# A two-helix minibinder on a DUF559 protein

The starting design was a 63-residue minibinder, two helices joined by a loop, lying against a DUF559 domain-containing protein from Pseudomonadota. Every structure and outcome described here was computed, and none was measured.

Target sequence: MRGADLVSTRRARHLRRVGTDAEAVLWRQLRARSLQGFKFVRQEPIGPYVVDFVCREKRLIIEVDGGQHAGDPHDRIRDAWLAERQYRVLRFWNNDVLGNTAGVLERIVATLRDDGRRTT

Starting design: NEIEDYIIKQLLELSRKFNQFLKDAFVDGEYSEEETLRMLELYREAFSFWIDALIEEKKRQAQ

Predicted starting complex, target first:
């Protein structure tokens, strides 16, 4: 094992741990209908893609991201595939989930309640 | 091969998330029996998709 490989491996493990912590924090707020009665499932496949969290009733996907893949073309393909099936994807940075959990939850609730119907 | 590398990446991610699902469903009791069965079926379909994609790519490489 080369020294450069060791450093890269340790950084990758750290980033996975931070993302895992952020996913766990968010899951505690979403599980068991804890967020205003909406049903979320984590690690659910939708077609060939596995999403971090989904509310199928509202077709809302939540992804927690470390930020190292911003602009990845594969994300655009996956998002287009999901959008074709009427899913919306909200992405939050790991640090936002950990440092501003309340703000993340407010954004999720706002999106859950915005279904595009006119109420007037 | 970029295509093969992408397929392998998807299978590895799927495998990692499936392991967490097994823990959630069978160790921690997070899901009902109905939800667990539904999730197993969804994972079977997702794995089948990427395994089929890998088989087809290996066949193309052999031509």
């Amino acid at each position: 094992m080369r020294g450069a490989d060791l450093v890269s491996t340790r950084r990758a493990r750290h980033l996975r741990r931070v993302g895992t912590d952020a996913e766990a924090v968010l899951w505690r707020q979403l599980r068991a209908r804890s967020l205003q009665g909406f049903k979320f499932v984590r690690q659910e496949p939708i077609g060939p893609y596995v999403v971090d969290f989904v509310c199928r009733e509202k077709r809302l996907i939540i992804e927690v991201d470390g930020g190292q893949h911003a602009g990845d073309p594969h994300d655009r393909i996956r998002d287009a595939w999901l959008a074709e099936r009427q899913y919306r994807v909200l992405r939050f940075w790991n640090n936002d989930v950990l440092g501003n959990t309340a703000g993340v939850l407010e954004r999720i609730v706002a999106t859950l309640r915005d279904d595009g119907r006119r109420t007037t | 091969n970029e295509i093969e590398d992408y397929i392998i990446k998807q299978l590895l991610e799927l495998s990692r998330k499936f392991n967490q699902f097994l823990k959630d469903a069978f160790v921690d009791g997070e899901y009902s029996e109905e939800e667990t069965l539904r999730m197993l079926e969804l994972y079977r379909e997702a794995f089948s998709f990427w395994i089929d994609a890998l088989i087809e790519e290996k066949k193309r490489q052999a031509q």

The binder's second helix ran along the target from Val41 to Val50, with its Ala46, Phe49 and Trp50 gathered around target Pro48. The first helix reached target Arg42, Gln43, Val50, Asp52 and His74, while the connecting loop met target Arg31, Val41 and Arg42. Each step mutated the parent, meaning the best design so far.

## Around target Pro45 and Pro48

Step 1 put lysine in place of Arg38 and isoleucine in place of Ala46, and predicted binding was greatly reduced. No reliable complex emerged. The arginine had formed a salt bridge with target Glu44, and the alanine had rested against target Pro48. Since lysine kept the charge, crowding by the branched isoleucine seemed the likelier cause.

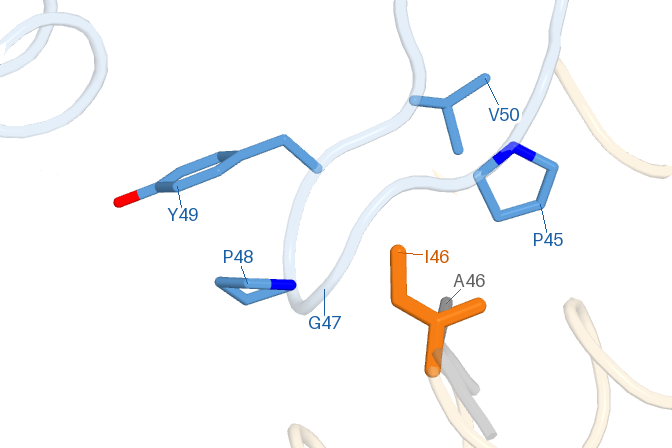
Isoleucine (orange) in place of binder Ala46 (gray), with target Pro45, Gly47 and Pro48 in blue. These views use one predicted model apiece and draw its polar contacts as dashes; the text follows the consensus of the predictions, so the two can differ.

With phenylalanine in place of both Tyr6 and Tyr43, and arginine in place of Glu30, the step 2 variant was predicted to bind far more weakly. Its position was uncertain. Phenylalanine lacks the hydroxyl suited to Tyr43's hydrogen bond with the target Gln43 backbone, and arginine reversed a charge that had paired with target Arg31. Either could have mattered, as could altering the ring against target His74.

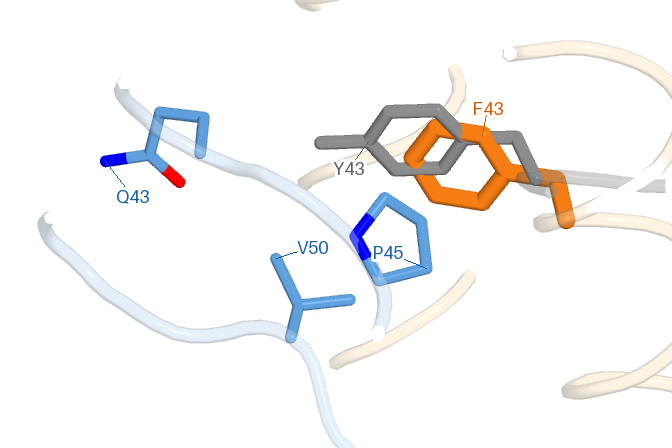
Phenylalanine in place of binder Tyr43, with target Gln43, Pro45 and Val50.

Step 3 tried glutamine in place of Ala46 alone. Predicted binding fell sharply, leaving no dependable pose. Alanine's methyl group had touched target Pro48 directly, and the helix probably lay too close to that loop to admit a longer side chain.

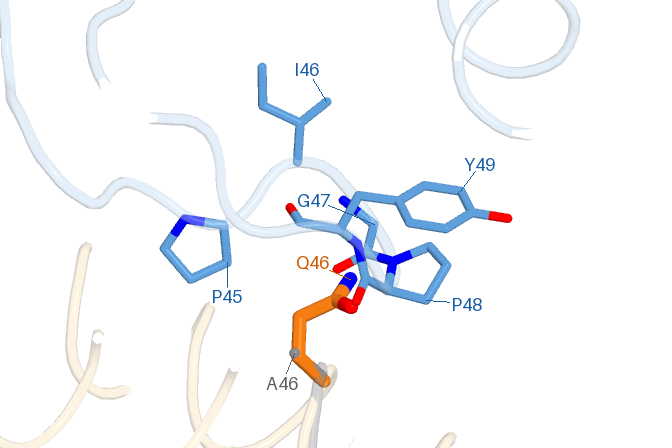
Glutamine in place of binder Ala46, overlaid on the parent's pose, with target Pro45 to Tyr49.

## The first helix, from target Gln43 to His74

Histidine in place of Lys17, in step 4, improved predicted binding and was carried forward. The lysine had hydrogen-bonded to target Gln43, lain against Gln43 and Val50, and formed a salt bridge with target Asp52. Histidine kept all but the salt bridge. A compact ring may have held these contacts at less cost in flexibility than a long charged chain.

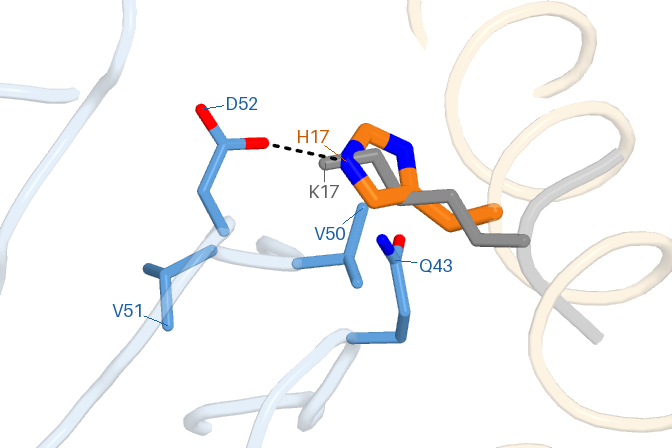
Histidine in place of binder Lys17, with target Gln43, Val50 and Asp52.

Step 5 introduced aspartate in place of Tyr6, and the variant was predicted to bind more weakly. Both residues touched target His74, but a short carboxylate presumably offered the histidine less surface than an aromatic ring.

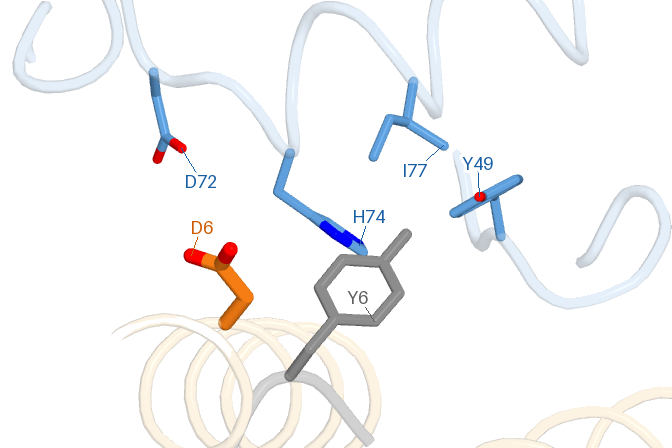
Aspartate in place of binder Tyr6, with target Tyr49, Asp72, His74 and Ile77.

In step 6, threonine in place of Tyr6 reduced predicted binding. Contact with target His74 again survived. Because threonine is neutral, the two results pointed to loss of the large ring more than to added charge.

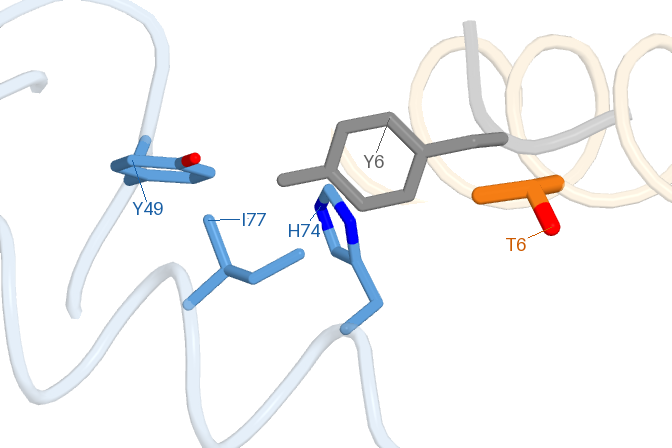
Threonine in place of binder Tyr6, with target Tyr49, His74 and Ile77.

## Along the second helix

Step 7 combined leucine in place of Glu2, leucine in place of Ala46 and glutamine in place of Phe49. Predicted binding was much reduced, and the binder could not be placed reliably. Glu2 had made no lasting contact, whereas Ala46 and Phe49 had both met target Pro48. The result fitted a tight space at position 46, though it did not separate the mutations.

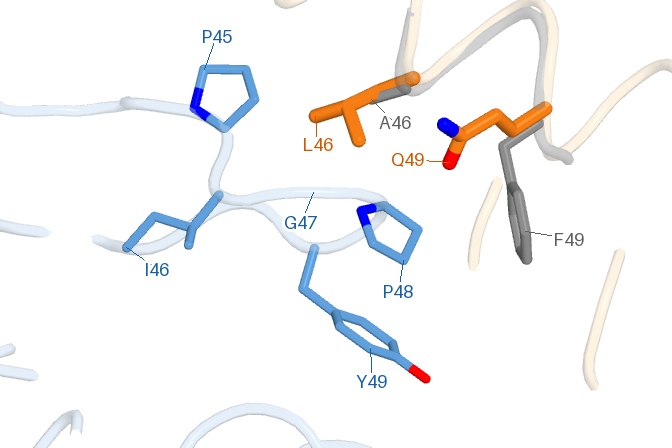
Leucine in place of binder Ala46 and glutamine in place of Phe49, overlaid on the parent's pose, with target Pro45 to Tyr49.

Proline in place of Glu35, in step 8, gave a design predicted to bind much more weakly. The glutamate had paired with target Lys39; the variant adopted a different pose, with its proline against target Glu84. Proline removed the charge and, lacking a backbone amide hydrogen, may also have disturbed the helix.

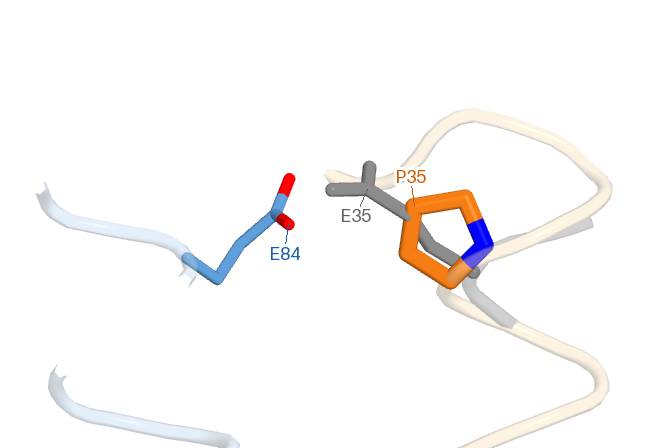
Proline in place of binder Glu35, with target Glu84 and the parent overlaid on the new pose.

Step 9 brought tryptophan in place of Tyr6, lysine in place of His17 and serine in place of Trp50. Predicted binding dropped steeply, with no convincing arrangement of the two chains. Lysine had been compatible with the starting pose, so suspicion fell on the others. Trp50 had covered target Pro48 and Tyr49 and hydrogen-bonded to the Pro48 backbone, a reach serine could hardly match. Extra bulk beside target His74 may also have contributed.

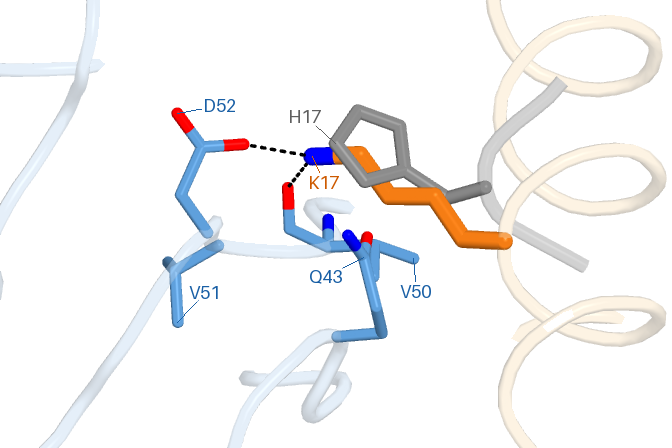
Lysine in place of binder His17, with target Gln43, Val50 and Asp52.

In step 10, tyrosine in place of Trp50 and phenylalanine in place of Leu54 greatly reduced predicted binding. The pose was again unresolved. Tyrosine may have been unable to reproduce the indole's combined packing and hydrogen bond at target Pro48. Leu54 had no stable target contact, but a ring there could have disturbed the binder's own packing.

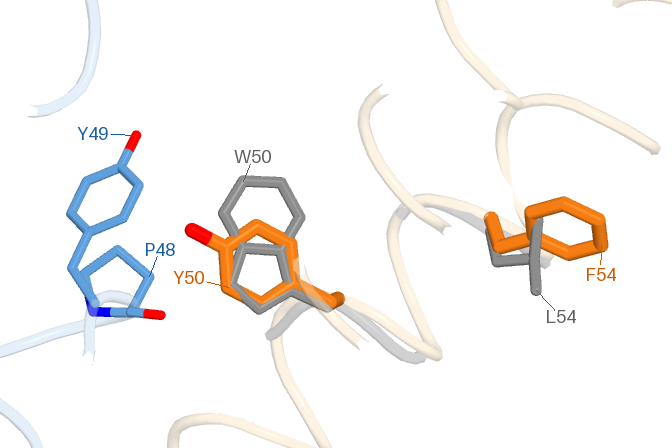
Tyrosine in place of binder Trp50 and phenylalanine in place of Leu54, overlaid on the parent's pose, with target Pro48 and Tyr49.

## Target Arg42 to Glu44 and the flanking contacts

Step 11 put isoleucine in place of Leu14, aspartate in place of Asn19 and lysine in place of Met39. The variant was predicted to bind more tightly and became the parent. Position 14 still touched target Val50, and position 19 still had no steady partner. Where methionine had lain against target Val41, Glu44 and Pro45, lysine formed a salt bridge with Glu44 and hydrogen bonds to the backbone of target Arg42 and Gln43.

In the binder's loop, Glu30 switched from target Arg31 to Arg42, and Tyr31 lost its hold on target Val41 and the Arg42 backbone. Lysine's amino group suits exposed carbonyls, making it a plausible but unproven source of the gain.

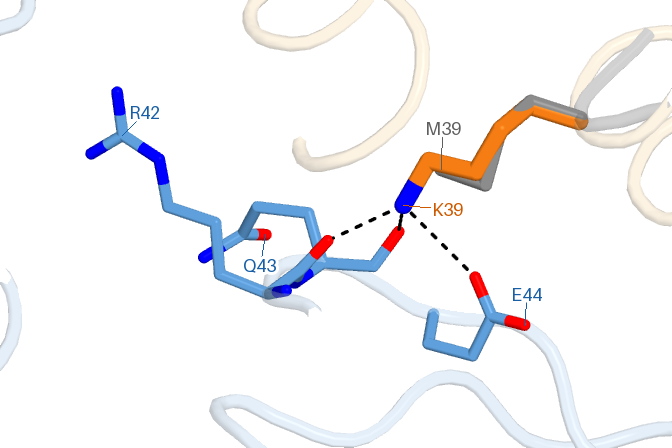
Lysine in place of binder Met39, with target Arg42, Gln43 and Glu44 and the earlier binder overlaid on the new pose.

Tyrosine in place of Lys9, threonine in place of Ile14 and tyrosine in place of Arg38 left predicted binding essentially unchanged in step 12, and the parent was retained. Tyr9 settled against target His74, which the lysine had only grazed, while Thr14 merely brushed target Val50 and Pro48. Tyr38 gave up the salt bridge to target Glu44 but removed a positive charge near target Arg56, and binder Glu30 returned to target Arg31. Gains and losses may have cancelled.

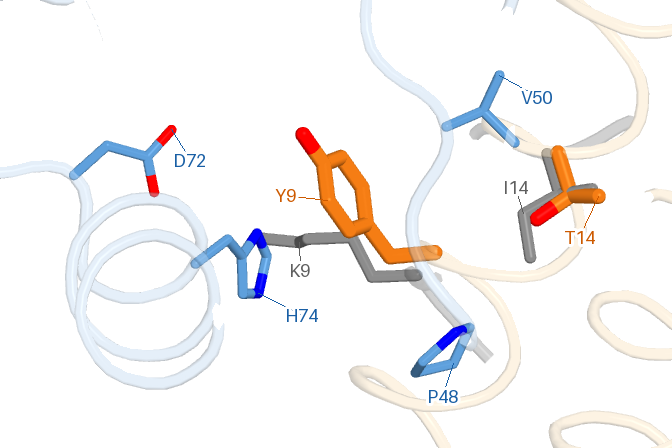
Tyrosine in place of binder Lys9 and threonine in place of Ile14, with target Pro48, Val50, Asp72 and His74.

Step 13 isolated tyrosine in place of Lys9; predicted binding stayed about the same, and the mutation was not kept. The lysine had skimmed target Asp72 and His74, and this time the tyrosine found no lasting contact, suggesting that the position contributed little.

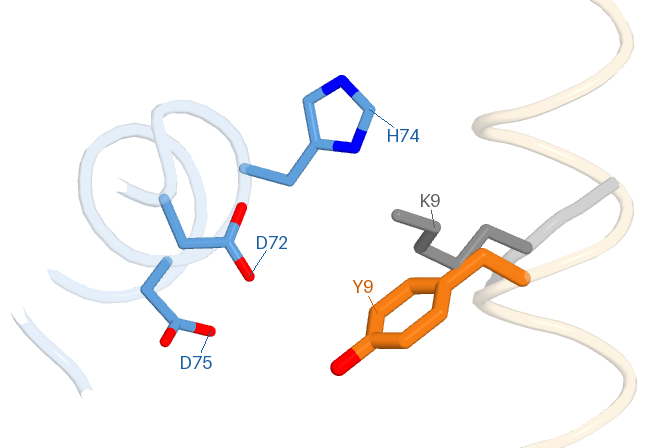
Tyrosine in place of binder Lys9, with target Asp72, His74 and Asp75.

Step 14 introduced tyrosine in place of Asp24, phenylalanine in place of Leu42 and isoleucine in place of Phe49. Much weaker binding was predicted, without a trustworthy pose. The mutations removed a salt bridge to target Arg42 and reshaped the side chains on target Pro45 and Pro48, so no single cause could be assigned.

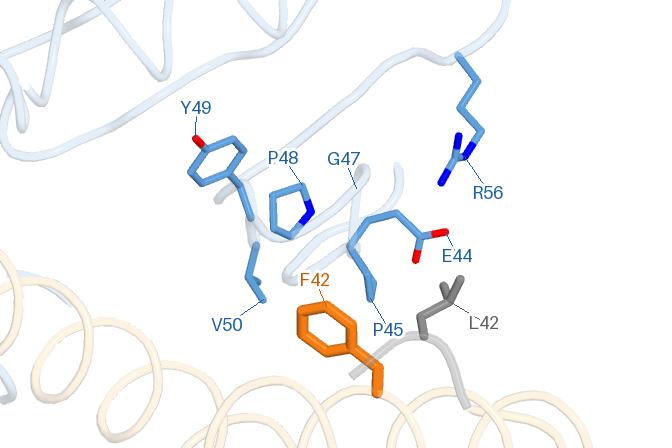
Phenylalanine in place of binder Leu42, with target Glu44, Pro45, Pro48 and Arg56.

In step 15, aspartate in place of Tyr6, glutamate in place of Leu42 and tyrosine in place of Phe49 reduced predicted binding. In this parent, Tyr6 lay against target His74 and Ile77 and hydrogen-bonded to target Tyr49 and the His74 backbone; aspartate touched and bonded to His74 alone. Glu42 stayed on target Pro45 and paired with target Arg56, but approached the like-charged target Glu44. The new tyrosine remained on target Pro48. Lost aromatic reach and charge repulsion were both possible causes.

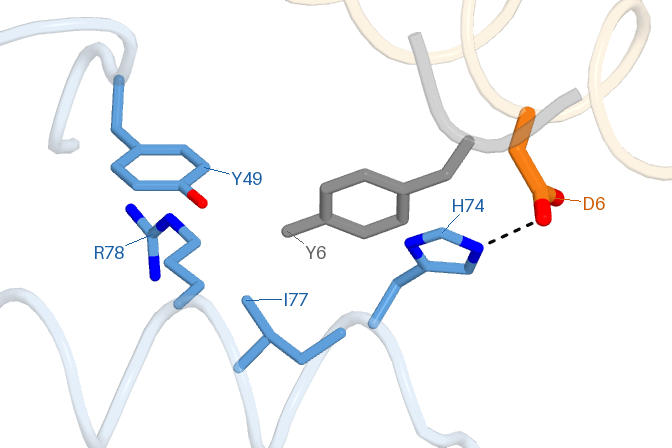
Aspartate in place of binder Tyr6, with target Tyr49, His74, Ile77 and Arg78.

## The rim beside target Gln43

With asparagine in place of Gln20 and glutamate in place of Tyr31, step 16 improved predicted binding, and both mutations were carried forward. Asparagine touched target Gln43 as glutamine had. Tyr31 had only skirted target Arg42, and Glu31 made no regular contact. Binder Lys39 even lost its bonds to target Glu44 and the Gln43 backbone, so the contacts did not explain the gain.

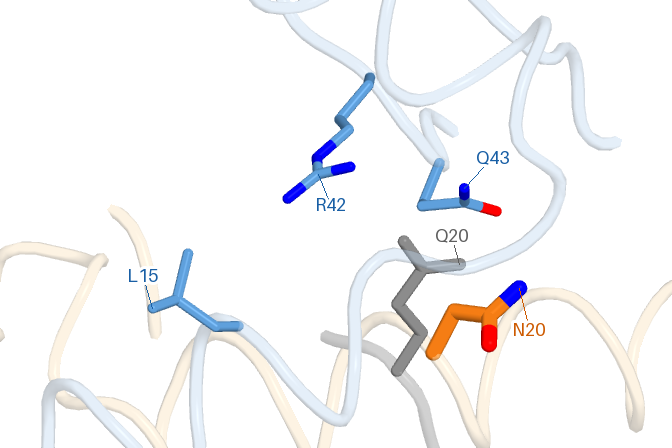
Asparagine in place of binder Gln20, with target Leu15, Arg42 and Gln43.

Step 17 put glutamate in place of Asn20 and tyrosine in place of Glu35, and the variant was predicted to bind more weakly. Position 20 stayed against target Gln43. Tyr35 made only glancing contact with target Val41 and Arg42, but removed a negative charge near target Glu44, and binder Lys39 regained its bonds to Glu44 and the target Gln43 backbone. These seemingly favorable changes left the loss unexplained.

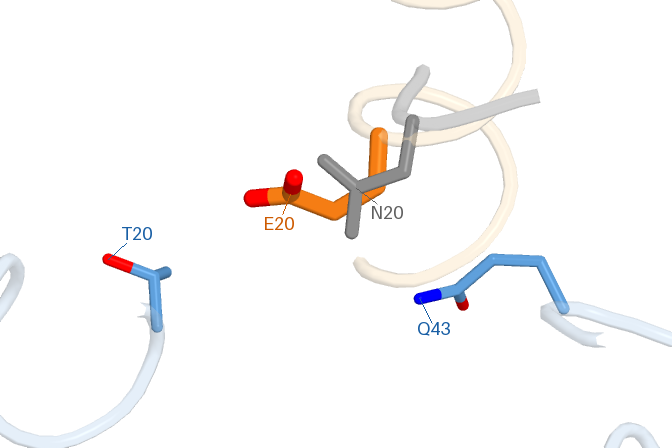
Glutamate in place of binder Asn20, with target Thr20 and Gln43.

## The interface as a whole

The best design came from step 16 and was predicted to bind far more tightly than the start, with a confidently modelled interface. It carried Ile14, His17, Asp19, Asn20, Glu31 and Lys39.

Final design: NEIEDYIIKQLLEISRHFDNFLKDAFVDGEESEEETLRKLELYREAFSFWIDALIEEKKRQAQ

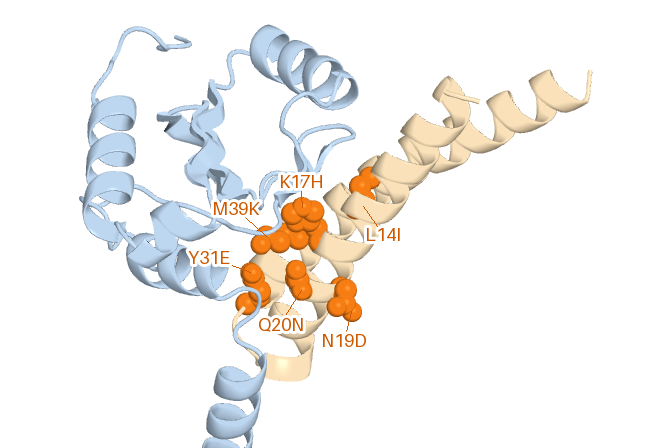
The final complex, with the target pale blue, the binder pale orange and side chains that differ from the start as orange spheres.

The predictions favored a close fit over target Pro45, Pro48 and Val50: alanine at binder position 46, surrounded by Leu42, Tyr43, Phe49 and Trp50, with the tyrosine and tryptophan hydrogen-bonding to target backbone. Of these, only position 46 was tested alone. On the first helix, they favored tyrosine at 6, histidine at 17 against target Gln43 and Val50, and retained an aliphatic residue at 14 and an aspartate at 24 facing target Arg42. Lysine at 39, asparagine at 20 and glutamate at 31 were favored within combinations.

They disfavored larger side chains at binder position 46, small polar ones at 6, proline at 35 and every combination replacing Tyr43 or Trp50. Salt bridges were a poor guide, since predicted binding sometimes improved as they disappeared, whereas every improved design preserved the packing around the target's two prolines.